# Side-chain edits in a minibinder against adenosylcobinamide kinase

Target, adenosylcobinamide kinase from Geovibrionaceae: MITGGAGAGKTAHALTLAAEYGRKLYVATAESTDEEMQVKIDAHKAERDETYQTAEEPLEIHKAVNSADADVVIIDCLTFWVNNLMHYGKDYDEYFEKLMGSLKRSAKPVIIVTNEVGFGIIPWDKETRLYAKLLSKINKQLARSADNVIMMVSGLELRVK

Starting binder, 80 residues: QFNAPYAMMLASVVANPARQGGPGADEALATYREMRRLVRRYRREERRRERRGGGADPALVARLERLRNKLRSHHFDYFV

This is the structural model for those sequences.
């Protein structure tokens, strides 16, 4: 699990860790809802080389964890994934349980990118508090079960576990 | 129906870092203010529909959905 603040270098570090593997599956949680967003997604995709396959999966990320065609899986990111679960009114505990179950069954390395949103968000309303609580909940579950937990600080790695 | 609670959460999450400045801050704050205005209008019209009947104004819903998508794009820029 790679966590940290915005702009801390989390995605770049995930790509660095994945570089030792042959076939890479990049699971993008961002959803293309208009042309402006599609341009941003395409620019992000162009930063990856031909050893990467990209799965655009806003919701069902658990299905991508055990891909037979990949030697490593990167999930980028849970911050946007929790946003998507709220956007579509999904059952949060069901989706968290599906993700955690798939990770437990995976025989492949899985690199998960997330964010420490509590560093920059003061929740003023019930829905903003819910967003922060949901992201904290899944981050805690992942951190407890993960083999490695890395916090990115200004582009530098801090190994937490 | 339009998910007004989610849209206001998304606006708040994007506006908080934008108040500290940076690229796109002015646009993000303008989008936040517009979403607030339109959600207030949507909620007033919803109360009228509950008392008098009728459907949601399609033009208002379309504007709300465009602003929501714009706020999701700002969320991507800041967190991803």
């Amino acid at each position: 699990m790679i966590t940290g603040g915005a702009g801390a270098g989390k995605t770049a570090h995930a790509l660095t860790l994945a570089a030792e593997y042959g076939r890479k599956l990049y699971v993008a949680t961002a959803e293309s809802t208009d042309e402006e967003m599609q341009v941003k997604i395409d620019a992000h995709k162009a930063e990856r080389d031909e050893t990467y396959q990209t799965a655009e999966e806003p919701l069902e990320i658990h299905k991508a964890v055990n891909s037979a065609d990949a030697d490593v899986v990167i999930i980028d990111c849970l911050t946007f994934w929790v946003n998507n679960l709220m956007h579509y009114g999904k059952d949060y505990d069901e989706y968290f349980e599906k993700l955690m179950g798939s990770l437990k069954r995976s025989a492949k390395p899985v690199i998960i990118v997330t964010n420490e949103v509590g560093f920059g968000i003061i929740p003023w309303d019930k829905e903003t508090r819910l967003y922060a609580k949901l992201l904290s909940k899944i981050n805690k579950q992942l951190a407890r079960s993960a083999d490695n937990v890395i916090m990115m600080v200004s582009g530098l790695e801090l190994r937490v576990k | 129906q339009f998910n007004a609670p989610y849209a206001m959460m998304l606006a708040s999450v994007v506006a908080n870092p934008a108040r500290q400045g940076g690229p796109g801050a002015d646009e993000a704050l303008a989008t936040y203010r517009e979403m607030r205005r339109l959600v207030r209008r949507y909620r007033r019209e919803e109360r009228r529909r509950e008392r008098r009947g009728g459907g949601a104004d399609p033009a208002l819903v379309a504007r709300l959905e465009r602003l929501r998508n714009k706020l999701r794009s700002h969320h991507f820029d800041y967190f991803v």

The binder met the target mainly through helices 1 and 3. Helix 1 lay against the target's Asn83, Met86, His87, Glu127, Thr128 and Tyr131. Helix 3 set aromatic side chains around the target's Thr79 and Phe80, and reached Glu31, Met37 and Lys40.

All structures, and all gains, losses and neutral effects, were computed rather than measured. Each trial edited the best design so far, called the reference, and was compared with it.

## Trial 1: L10N/S73N

The binder's Leu10, in helix 1, grazed the target's Asn83, while Ser73, in helix 3, hydrogen-bonded to the target's Lys40. Following L10N/S73N, the complex showed greatly impaired predicted binding.

The variant could not be placed reliably and was discarded. Asparagine is a poor helix former, so both helices may have suffered, but the two effects could not be separated.

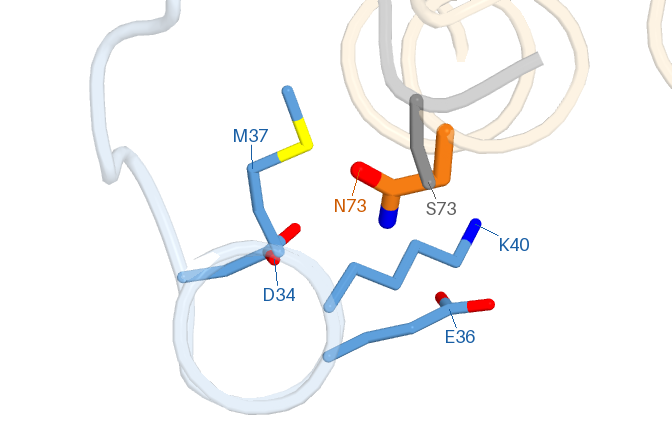
S73N, overlaid on the reference pose near the target's Asp34, Glu36, Met37 and Lys40, with the old side chain gray, the new one orange and target residues blue. These views use one predicted model apiece and draw its polar contacts as dashes; the description keeps to bonds found in a majority of the models.

## Trial 2: N16S

The binder's Asn16, in helix 1, only brushed the target's Ile121, Ile122 and Trp124. Relative to the reference, N16S was predicted to bind about the same.

Serine hydrogen-bonded to the backbone of Ile122, suggesting that either small polar residue could sit beside this loop. Asn16 was retained.

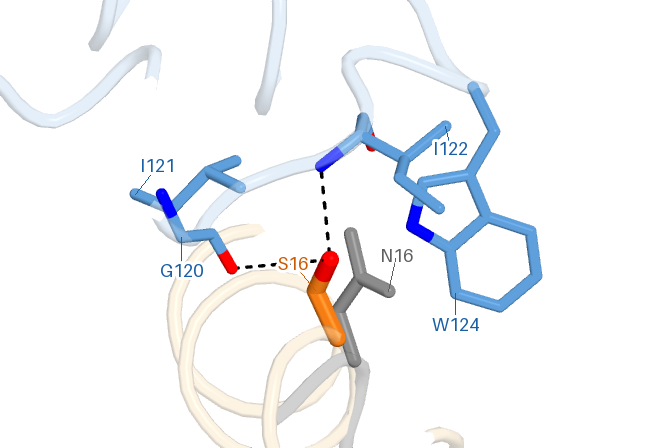
N16S beside the target's Gly120, Ile121, Ile122 and Trp124.

## Trial 3: P5S/Y6L/V13A

In binder helix 1, Pro5 rested on the target's Glu127 and Val13 on its Tyr131. Tyr6 lay against the target's Asn83, Met86 and His87 and hydrogen-bonded to Asn83. Replacing them through P5S/Y6L/V13A hurt predicted binding.

No dependable pose emerged, and the edits were dropped. Each reduced the side chain's size, plausibly leaving too little surface against the target.

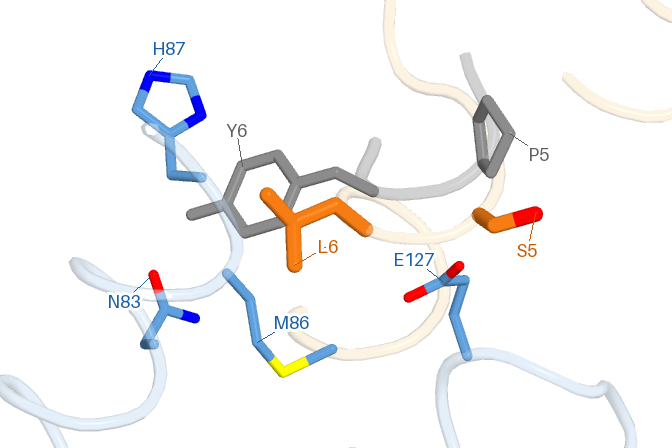
Y6L and P5S with the target's Asn83, Met86, His87 and Glu127.

## Trial 4: Y6Q/N69A/H75F

Binder Tyr6 was edited again, along with two helix 3 residues. Asn69 skimmed the target's Thr33 and Asp34; His75 touched its Thr79, Phe80 and Asn83 and hydrogen-bonded to Asn83 and Tyr131. Modelled binding after Y6Q/N69A/H75F moved downward.

The pose was uncertain, and the reference stood. Both trials that removed the Tyr6 ring had now fared worse, although neither isolated it.

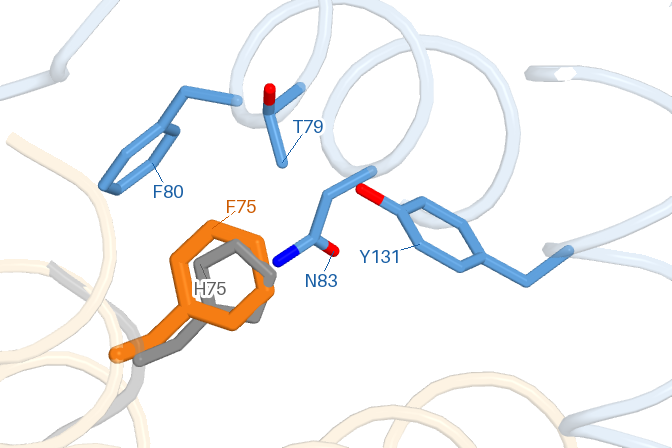
H75F among the target's Thr79, Phe80, Asn83 and Tyr131.

## Trial 5: E45Q/R72Y

The binder's Glu45, in helix 2, had no steady target contact. Arg72, in helix 3, formed a salt bridge with the target's Glu31, touched Phe80 and His87, and hydrogen-bonded to Asn83 and Asn84. Following E45Q/R72Y, the complex showed improved predicted binding, and the variant became the reference.

Tyr72 lay against the target's Glu31, Thr33, Met37 and Phe80, hydrogen-bonding to Asn84 and the Glu31 backbone. Elsewhere, binder Asn3, Ser12 and Asn16 gained contacts, while His75 and Asp77 lost some. A ring with a polar tip probably suited this mixed surface. Gln45 stayed clear of the target, but its contribution was not tested separately.

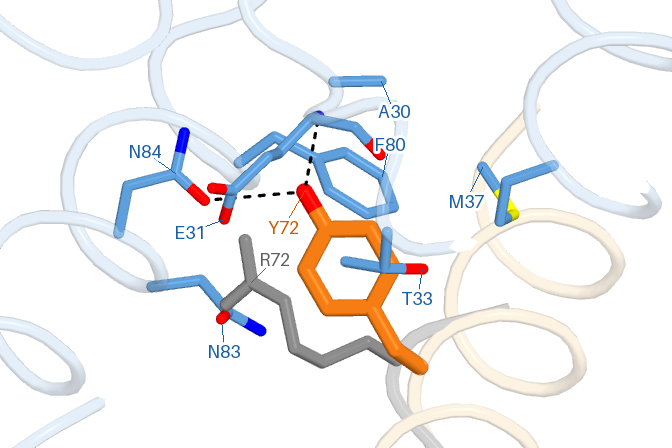
R72Y with the target's Glu31, Thr33, Met37, Phe80 and Asn84.

## Trial 6: S73W

The binder's Ser73 now touched the target's Met37 as well as hydrogen-bonding to Lys40. Relative to the reference, S73W was predicted to bind worse, and it was not kept.

Tryptophan reached the target's Asp34, Glu36, Met37 and Lys40 and hydrogen-bonded to Asp34. In helix 1, however, binder Tyr6 lost the target's Met86 and Asn16 lost Ile122. The rigid, largely nonpolar ring may have suited this charged patch poorly and shifted the binder.

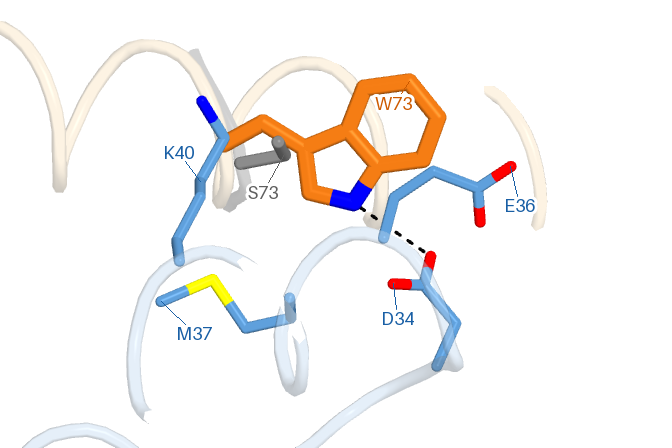
S73W facing the target's Asp34, Glu36, Met37 and Lys40.

## Trial 7: N3S/A18H

The binder's Asn3, in the opening loop, hydrogen-bonded to the backbone of the target's Met86 and His87. Ala18, in helix 1, lightly touched the target's Gly120. The pair N3S/A18H severely hurt predicted binding.

The variant had no trustworthy pose and was dropped. Serine may have been too short to reach the backbone, or histidine too bulky beside the target's loop.

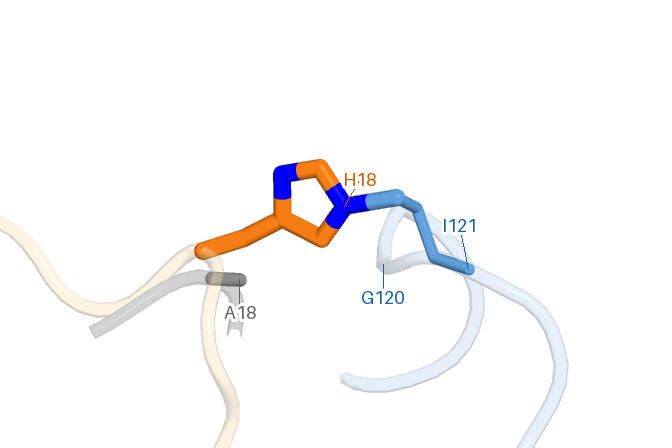
A18H next to the target's Gly120 and Ile121.

## Trial 8: S12R

The binder's Ser12, in helix 1, hydrogen-bonded to the target's Asp125. Modelled binding after S12R fell sharply, so serine stayed.

Arginine did form a salt bridge with Asp125, but binder Asn16 lost its hydrogen bond to the target's Ile122 backbone, and other contacts came and went. Accommodating the long side chain may have displaced helix 1, though the contacts did not fully explain so large a loss.

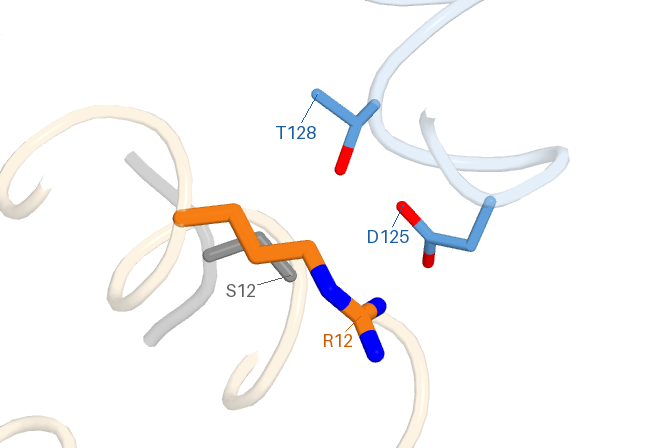
S12R with the target's Asp125 and Thr128.

## Trial 9: P5E/S73A/F79V

Binder Pro5 touched the target's Glu127, and Ser73 its Met37 and Lys40. Binder Phe79, in helix 3, nestled against the target's Thr79, Asn115 and Val117. Following P5E/S73A/F79V, predicted binding was greatly impaired.

No reliable arrangement was found, and the reference was unchanged. Placing a negative charge near Glu127, removing a hydroxyl and shrinking a large ring could each have contributed.

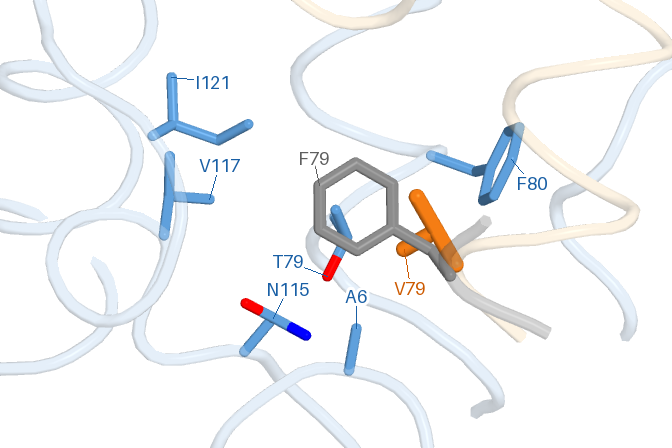
F79V, overlaid on the reference pose near the target's Thr79, Phe80, Asn115 and Val117.

## Trial 10: V13E/Y72N/F76D

Binder Val13 leaned on the target's Tyr131, and Tyr72 spanned its Glu31, Thr33, Met37, Phe80 and Asn84. Binder Phe76, in helix 3, sat among the target's Ala30, Met37, Lys40, His44 and Phe80. Relative to the reference, V13E/Y72N/F76D was predicted to bind far worse.

The variant could not be positioned with confidence and was set aside. Polar or charged groups had replaced hydrophobic surface at every edited position, and such groups are costly to bury without partners.

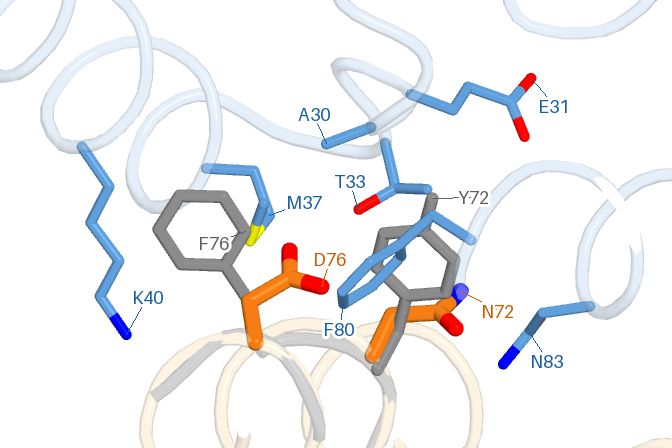
Y72N and F76D, overlaid on the reference pose near the target's Ala30, Glu31, Met37, Lys40 and Phe80.

## Trial 11: N3L/N16L

Binder Asn3 hydrogen-bonded to the target backbone at Met86 and His87. Binder Asn16 did likewise at Ile122, while touching Ile121 and Ile122. Exchanging both through N3L/N16L badly hurt predicted binding.

The pose became doubtful, and both asparagines were kept. Leucine resembles asparagine in shape, but its side chain cannot hydrogen-bond, so the backbone bonds probably mattered at one or both positions.

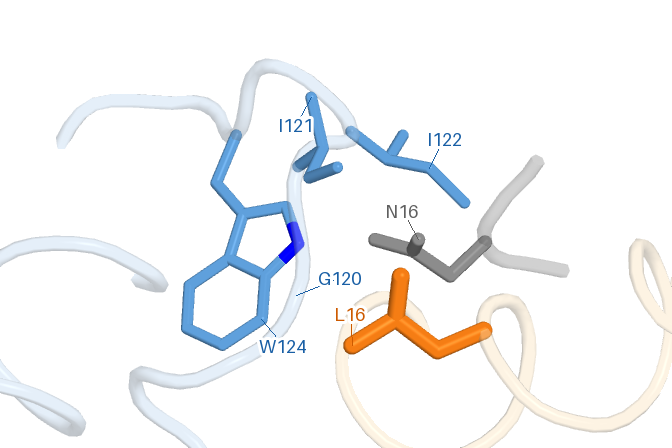
N16L beside the target's Gly120, Ile121, Ile122 and Trp124.

## Trial 12: F76L

The binder's Phe76 occupied the pocket lined by the target's Ala30, Met37, Lys40, His44 and Phe80. Modelled binding after F76L dropped steeply.

With no credible pose, the edit was rejected. Leucine preserved hydrophobicity, so the pocket apparently needed the size or flat shape of the ring as well.

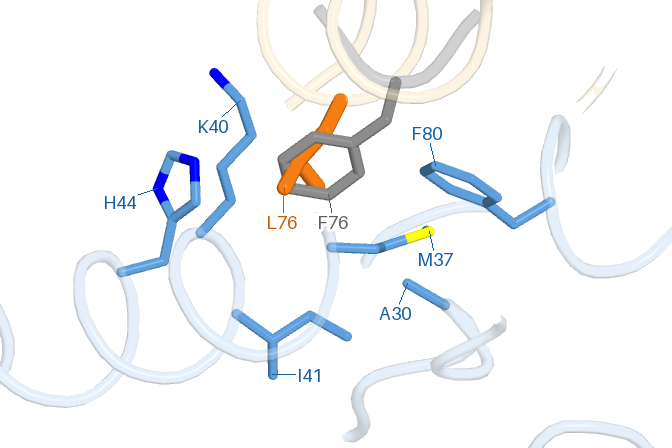
F76L among the target's Ala30, Met37, Lys40, His44 and Phe80.

## Trial 13: Y72D

The binder's Tyr72 covered the target's Glu31, Thr33, Met37 and Phe80, with hydrogen bonds to Asn84 and the Glu31 backbone. Following Y72D, the complex showed much weaker predicted binding.

The variant had no well-defined placement, and tyrosine stayed. Aspartate was probably too short to span the site and may have repelled Glu31. Reach would also fit the earlier trials: long arginine and tyrosine gave defined poses, whereas the variant containing asparagine did not.

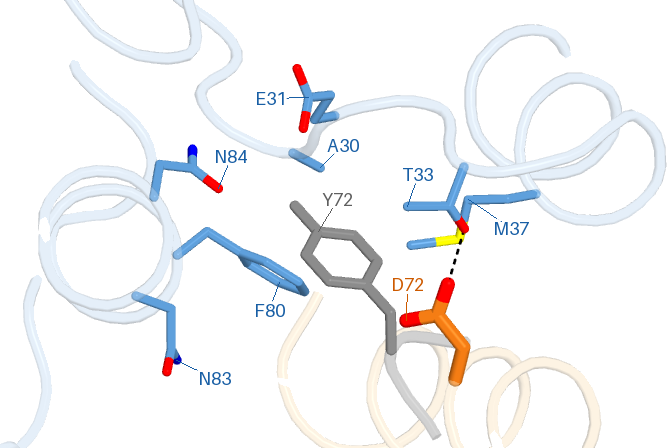
Y72D with the target's Glu31, Thr33, Met37, Phe80 and Asn84.

## Trial 14: G24N/S73R/V80S

The binder's Gly24, in a loop, made no steady target contact. Ser73 met the target's Met37 and Lys40, and the terminal Val80 touched its His44. Relative to the reference, G24N/S73R/V80S was predicted to bind better, and all three edits were carried forward.

Arg73 lay along the target's Met37 and Lys40 and formed salt bridges with Asp34 and Glu36. Binder Asn24 remained out of steady contact, and Ser80 touched the target only lightly. Arginine was the likeliest contributor, though it was not isolated. Unlike tryptophan, it offered flexibility and a charge complementary to the acidic patch.

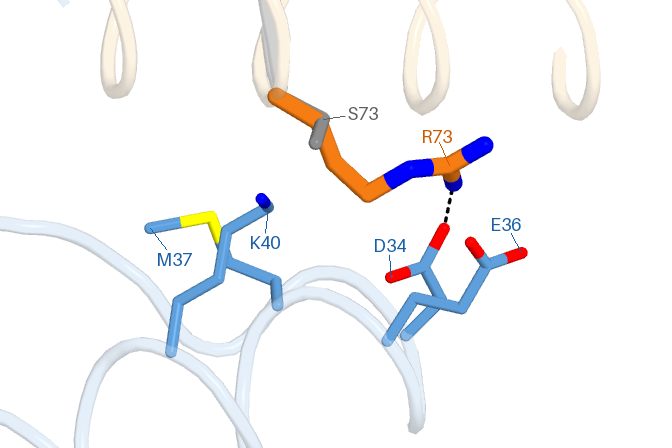
S73R facing the target's Asp34, Glu36, Met37 and Lys40.

## Trial 15: H75F

The binder's His75 now touched the target's Phe80 and hydrogen-bonded to its Asn83 and Tyr131. On its own, H75F helped predicted binding, and the variant became the reference.

Phenylalanine gave up those hydrogen bonds but fitted against the target's Thr79, Phe80, Asn83 and Tyr131. A nonpolar ring probably suited these aromatic neighbours better. The same edit had appeared in trial 4, where its companions or the different background may have masked its value.

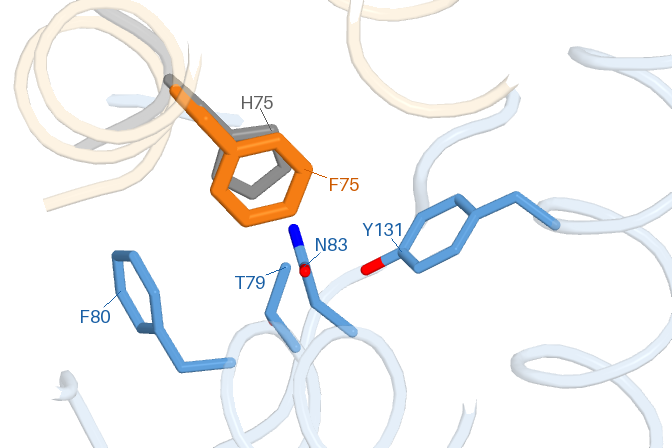
H75F among the target's Thr79, Phe80, Asn83 and Tyr131.

## Trial 16: Y6L

The binder's Tyr6 still lay against the target's Asn83, Met86 and His87, hydrogen-bonding to Asn83. Modelled binding after Y6L moved far downward, and the edit was not adopted.

Leucine touched only Met86, and nearby binder Asn3 lost its hydrogen bonds to the target backbone. Tyrosine probably both bridged this patch and held the binder's opening loop in position, consistent with the losses in trials 3 and 4.

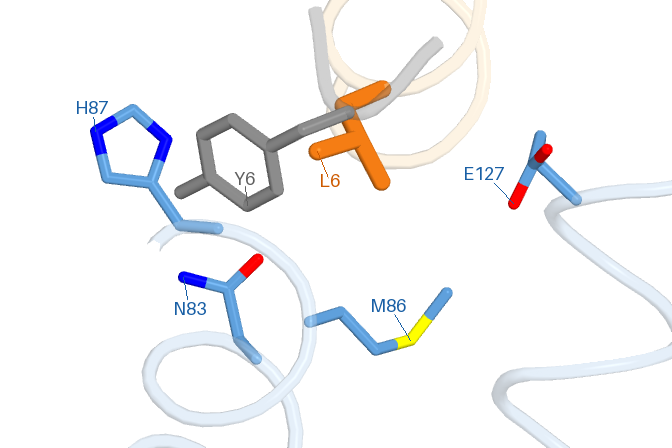
Y6L with the target's Asn83, Met86, His87 and Glu127.

## The resulting design

The best design came from trial 15 and carried G24N/E45Q/R72Y/S73R/H75F/V80S. It was predicted to bind far better than the starting binder, with a confidently modelled interface.

Its sequence: QFNAPYAMMLASVVANPARQGGPNADEALATYREMRRLVRRYRRQERRRERRGGGADPALVARLERLRNKLYRHFFDYFS

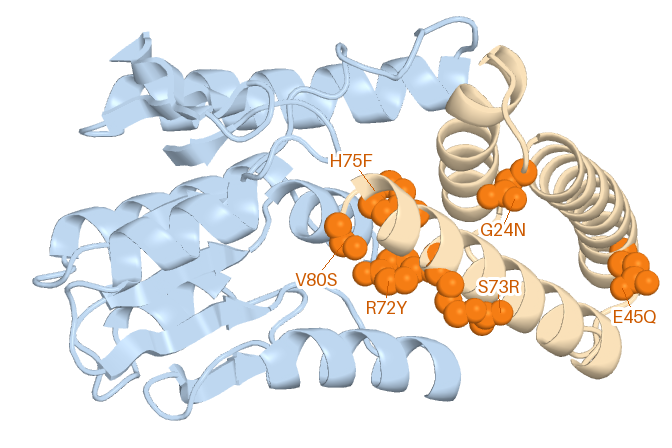
The whole final complex, with the target pale blue, the binder pale orange and side chains differing from the start as orange spheres.

## What this target wants from a binder

The predictions favored an aromatic face on binder helix 3: phenylalanine at 75 beside the target's Phe80 and Tyr131, phenylalanine at 76 in the Met37–Phe80 pocket, and tyrosine at 72 reaching Glu31 and Asn84. Binder Phe79 against the target's Val117, and Arg73 opposite its Asp34 and Glu36, also appeared useful, though neither was isolated.

On helix 1, they favored tyrosine at 6 and small polar residues at 12 and 16, with asparagine at 3 in the preceding loop to hydrogen-bond to the target backbone. Binder Met9 and Val13 supplied nonpolar contact with the target's Tyr131.

They disfavored leucine at binder positions 6 and 76, aspartate at 72, tryptophan at 73 and arginine at 12. A new salt bridge did not guarantee better predicted binding, probably because a side chain had to fit its own site without disturbing the rest of the interface.